# Shaping a minibinder against ribosomal protein eS24

Our target was the archaeal small ribosomal subunit protein eS24.

Target sequence: MELKILEKKDNPLLHRVEVKFEVSHPKSKTPSRDEVRNLLAANLNADKNRVILDNMHTPFGSTTTTGFAKIYDDVENAKKIEPDYILIRNKLIEKKEEE

Starting binder: SMRKRIIRELMGQLEIIRRMVEAGMPLRELAAVGIKVAVEYVDDEDPLLPFDQLVDKILWFLHVEGNPLSEDARRELLMQIEGIRAEYEEMLAQ

Every structure and every change in binding described here was predicted by computation, and none was measured.

## Helix 3 and the target's strands

The first mutant carried K to D at position 57, L to K at 62, H to R at 63 and V to T at 64. It was predicted to bind more loosely than the starting design, which remained our template, the best design so far. D57 kept a hydrogen bond to target H57 but no longer lay against it or bonded to the target's T58 backbone. T64 lost target F68, and K62 made no lasting contact. A new salt bridge from R63 to target D54 apparently could not compensate.

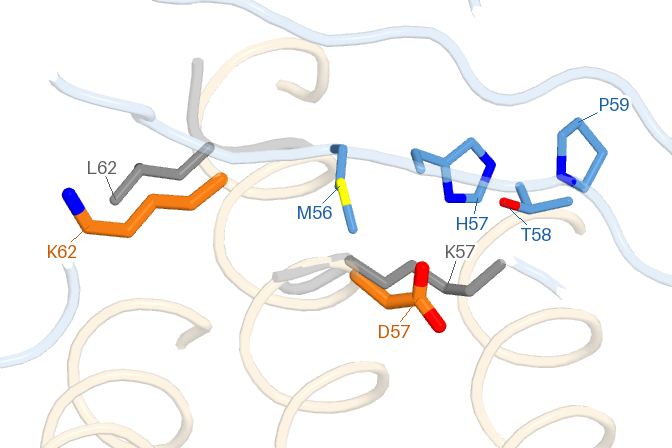
K to D at 57 and L to K at 62, with old side chains gray, new ones orange and target M56, H57, T58 and P59 blue. These views use one predicted model apiece and draw its polar contacts as dashes; only those that persist from model to model count as bonds in the text.

With D to W at position 56 and E to T at 76, predicted binding fell sharply. Binder D56 had formed salt bridges with target R33 and R89, and E76 had hydrogen-bonded to target H57. The mutant could not be placed reliably, so we could only suspect that a bulky, neutral ring was a poor partner for those arginines.

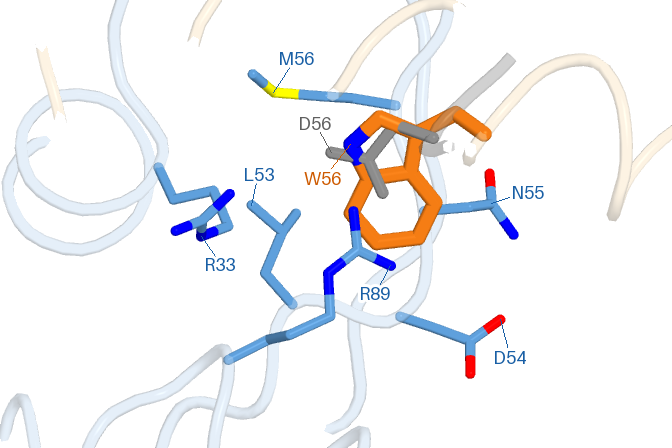
D to W at 56, with target R33, N55, M56 and R89.

## Between target Y85 and F68

After I to V at position 35, E to W at 40, V to T at 42 and L to F at 59, the binder was expected to hold far more loosely. V35 and F59 touched target Y85, while W40 exchanged a backbone hydrogen bond to target K95 for contact with the target's acidic tail. T42 lost the valine's packing against target I88 and K91, a plausible cost, though no mutation was isolated.

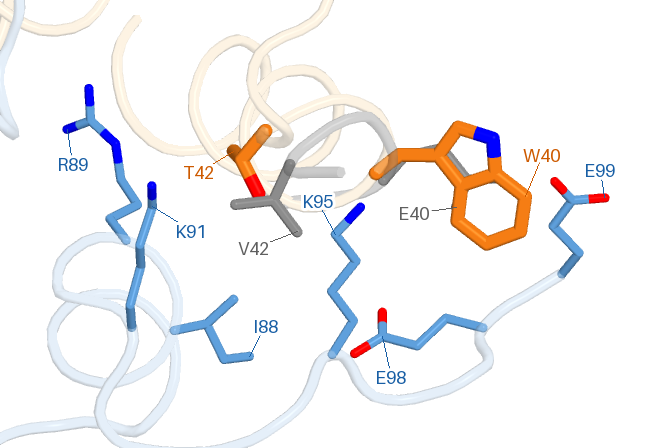
E to W at 40 and V to T at 42, with target I88, K91, K95, E98 and E99.

The mutant with Q to H at position 13, I to E at 16, L to E at 59 and Q to M at 80 was predicted to bind less tightly than the template. Of these residues, only E59 engaged the target, through a salt bridge to its R89. Meanwhile, binder D56 lost packing against target R33 and N55, so the extra acid may have disturbed its neighbour.

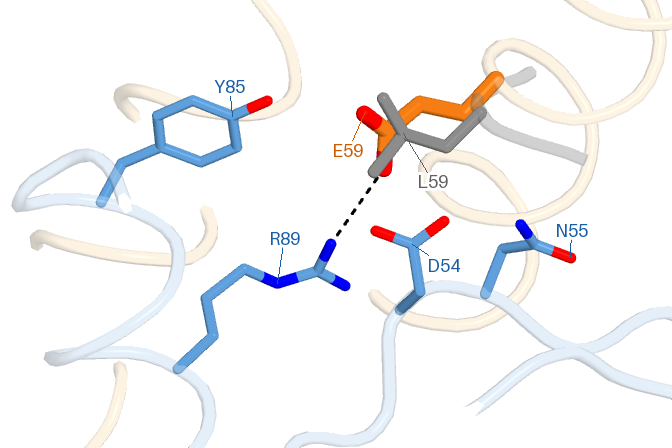
L to E at 59, with target D54, N55, Y85 and R89.

Next came H to I at position 63 alone, and the result was a far looser binder in the prediction. The histidine had rested on target F68, whereas isoleucine only grazed target N55, and binder D56 and W60 lost some packing too. A branched aliphatic group seemed a poor substitute for a flat ring here.

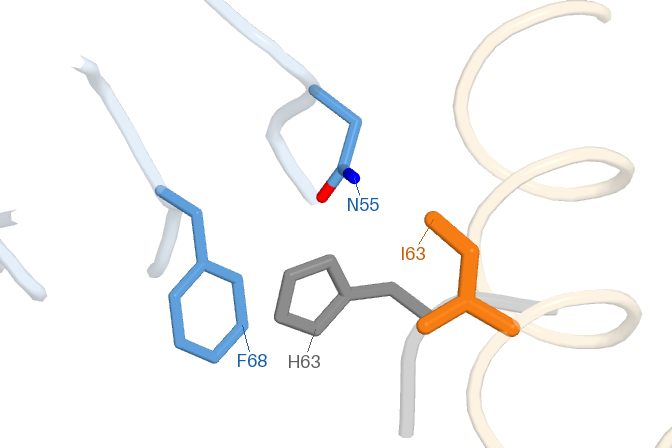
H to I at 63, with target N55 and F68.

For V to W at position 39, computed binding dropped steeply. The valine had fitted against target Y85 and I88. Tryptophan was perhaps too large for that spot, although no dependable structure emerged to confirm it.

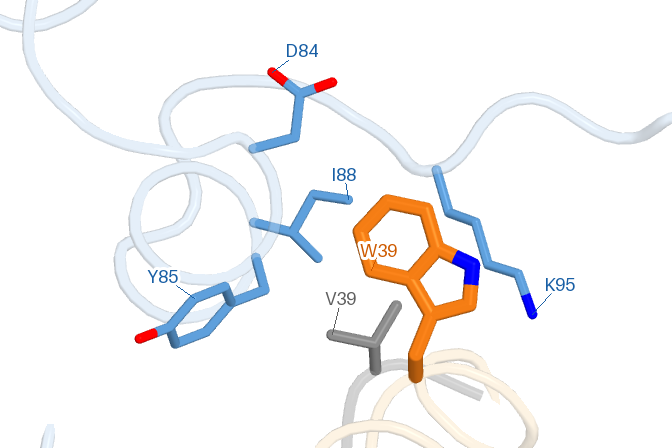
V to W at 39, with target D84, Y85, I88 and K95.

After V to W at position 42, we had a prediction of looser binding. This loop valine had nestled against target I88, K91 and K95. Tryptophan lay against target I88 and R89 and hydrogen-bonded to the I88 backbone, but left the lysines, apparently an unfavourable trade.

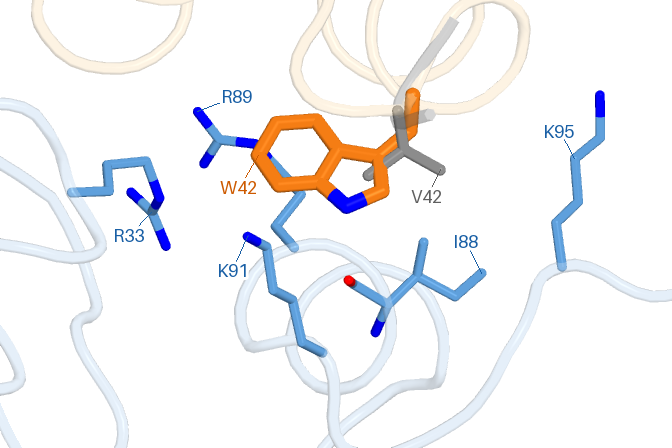
V to W at 42, with target I88, R89, K91 and K95.

## The surface around target F68 and H57

The mutant with H to R at position 63 was expected to bind more tightly, and it became the template. Both side chains rested on target F68, so the contacts did not explain the gain, though arginine's flat, charged tip can suit an aromatic ring. Our first mutant had included this same mutation, and its companions had presumably masked the benefit.

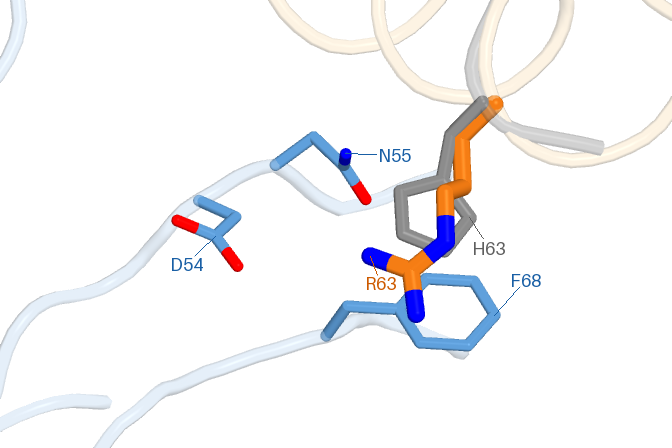
H to R at 63, with target D54, N55 and F68.

Then came K to S at position 57 with W to F at 60, giving a binder predicted to be tighter than the template, and both were carried forward. Serine gave up the bond to the target's T58 backbone but kept both packing and hydrogen bonding with target H57. Phenylalanine left target M56 and added target T66 and G67. The smaller ring may have sat better on the strands, but neither mutation was tested alone.

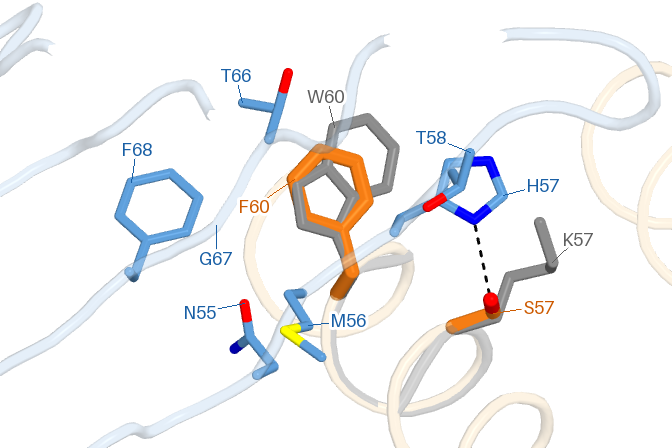
W to F at 60 and K to S at 57, with target H57, T58, T66, G67 and F68.

With V to K at position 42 and F to T at 61, modelled binding went far down. K42 kept target I88 but lost target K95, possibly through repulsion between like charges. T61 lost the phenylalanine's contact with target H57, and binder E76 stopped packing there as well.

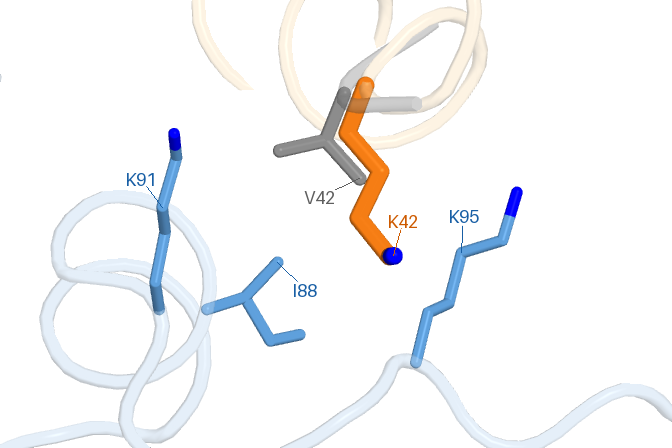
V to K at 42, with target I88, K91 and K95.

After L to H at position 59, F to S at 60, V to L at 64 and E to V at 76, the expected binding was much looser, and no reliable complex emerged. Binder F60 had spread across the target's strands, V64 had met target F68, and E76 had touched target H57 and P59. Removing the ring was one likely cost among several.

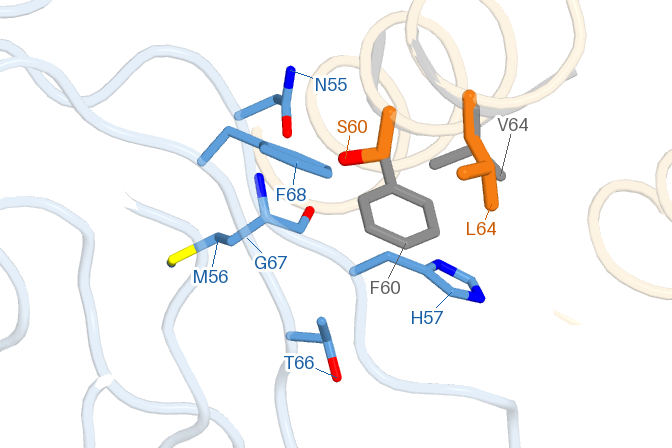
F to S at 60 and V to L at 64, overlaid on the template's pose, with target N55, H57, T66 and F68.

The mutant with D to W at position 56 and S to Y at 57 was predicted to bind far less tightly. It lacked both the acid that paired with target R33 and R89 and the serine that bonded to target H57. As with the earlier W56 mutant, its placement was uncertain, which again suggested that the aspartate mattered.

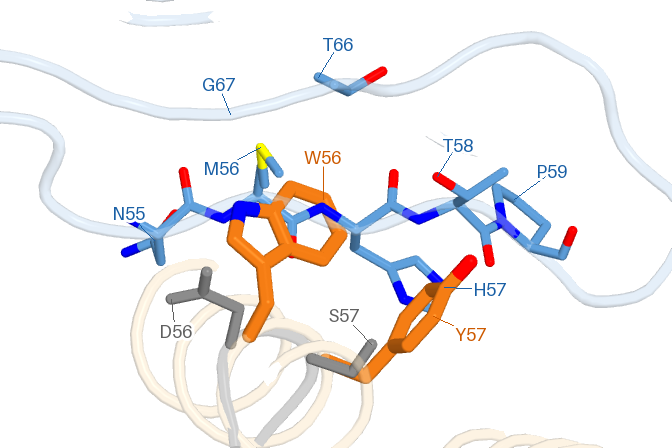
D to W at 56 and S to Y at 57, overlaid on the template's pose, with target N55, M56, H57 and T58.

## The loop, helix 3 and target R89

Here we considered D to P at position 43, Q to S at 53, R to A at 63 and V to E at 64, and the modelled binder was far looser. P43 touched target K91 but lost the aspartate's salt bridge to target K95. The shorter S53 and A63 no longer reached target T30 and F68, respectively, although E64 still met that ring. Binder D44 also came close to target D34, a possible source of repulsion.

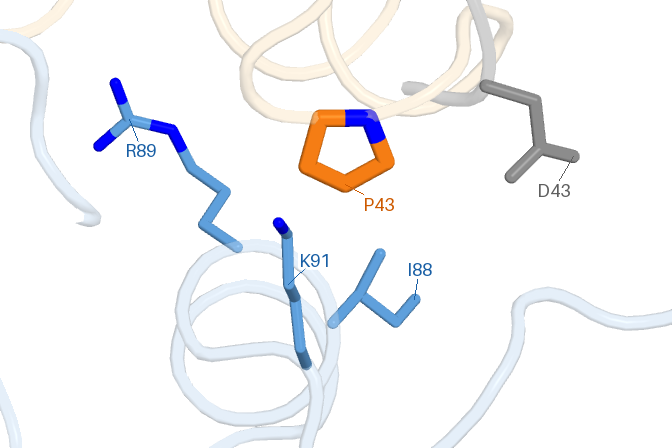
D to P at 43, with the old binder overlaid on the new pose beside target I88, R89 and K91.

For D to R at position 52, S to I at 57, L to E at 59 and F to H at 61, predicted binding fell a long way. Binder D52 had paired with target R89, while S57 and F61 had touched target H57. Facing arginine with arginine was plausibly costly, but we had no trustworthy structure to check.

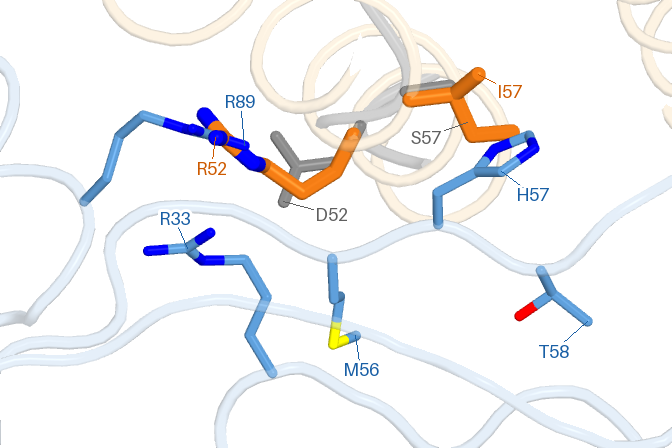
D to R at 52 and S to I at 57, overlaid on the template's pose, with target R33, H57 and R89.

After L to M at position 59, the binder was expected to hold about as before, and the template kept its leucine. Both side chains only brushed target D54, N55, Y85 and R89, with methionine also grazing target I86. Binder S57 gained a backbone hydrogen bond with target M56, to no evident benefit.

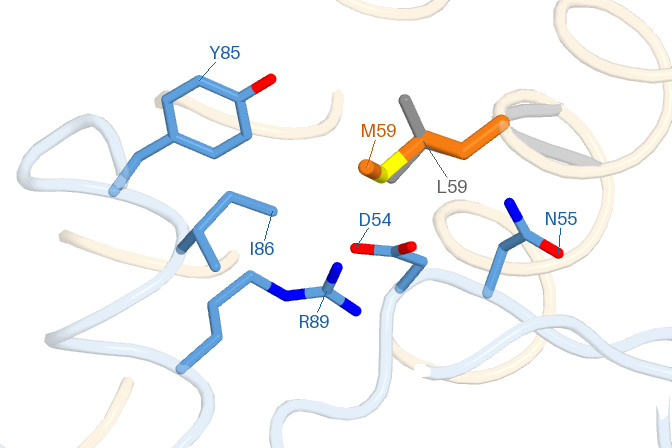
L to M at 59, with target D54, N55, Y85, I86 and R89.

The mutant with Q to H at position 53, R to H at 63, A to V at 73 and R to K at 74 was predicted to bind more tightly, and it became the template. H53 kept contact with target T30 and added a hydrogen bond to the target's P31 backbone. H63 still met target F68, while V73 and K74 made no lasting contact. Elsewhere, binder S57 and F60 gained contacts with target M56, and E76 hydrogen-bonded to target H57. The credit could not be divided, so this did not show that histidine beat arginine at 63.

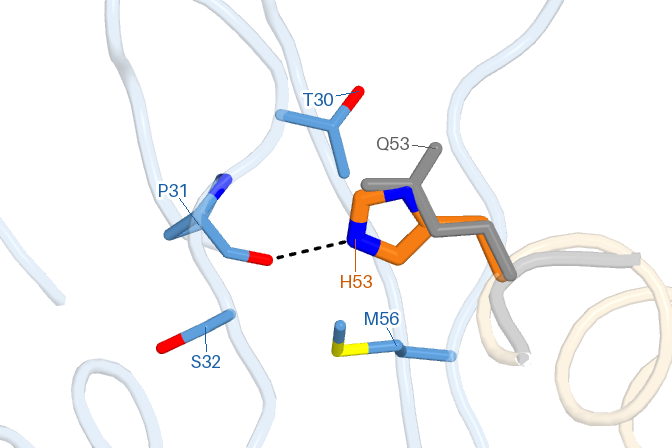
Q to H at 53, with target T30, P31, S32 and M56.

We turned to D to M at position 43, D to P at 52, H to D at 53 and Q to M at 80, and the computed result was a much looser binder. M43 settled against target Y85, I88, R89 and K95, but binder V39 and V42 lost target I88. P52 gave up the salt bridge to target R89, D53 lost target T30 and P31, and M80 made no lasting contact. The losses seemed to outweigh the new packing.

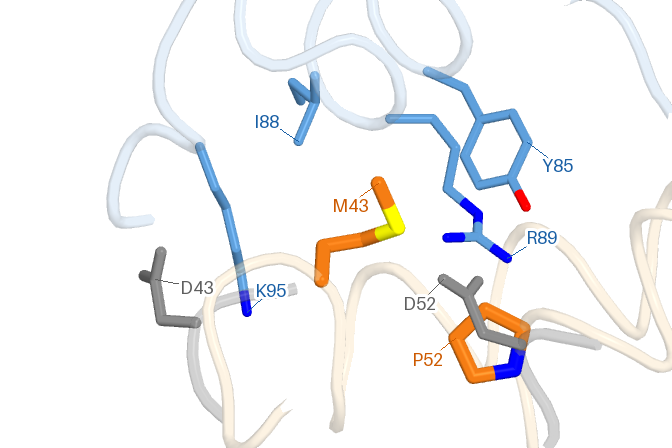
D to M at 43 and D to P at 52, with the old binder overlaid on the new pose beside target Y85, I88, R89 and K95.

## The whole interface

The best design, predicted to bind far better than the start, carried Q to H at position 53, K to S at 57, W to F at 60, A to V at 73 and R to K at 74. Position 63 had returned to histidine.

Final binder: SMRKRIIRELMGQLEIIRRMVEAGMPLRELAAVGIKVAVEYVDDEDPLLPFDHLVDSILFFLHVEGNPLSEDVKRELLMQIEGIRAEYEEMLAQ

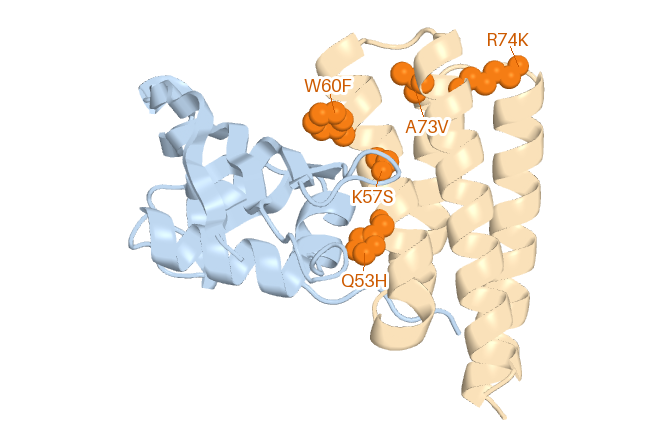
The final complex, with the target pale blue, the binder pale orange and side chains that differ from the start as orange spheres.

So what did this target want? The predictions favoured an interface built on binder helix 3, with acids at 52 and 56 facing target R89, and D56 also pairing with target R33. They favoured histidine at 53 by target T30 and P31, serine at 57 and phenylalanine at 60 on the strands, and binder F61 and E76 around target H57. All of those preferences came from combined mutations.

Beside target F68, the predictions favoured arginine or histidine at 63, with valine retained at 64. Against target I88, they favoured compact hydrophobic valines at 39 and 42, while position 59 accepted leucine or methionine.

The clearest things to avoid, each predicted to weaken binding on its own, were tryptophan at 39 or 42 and isoleucine at 63. With less certainty, the predictions also argued against removing the acids at 52, 56 and 76 or the aromatic ring at 60.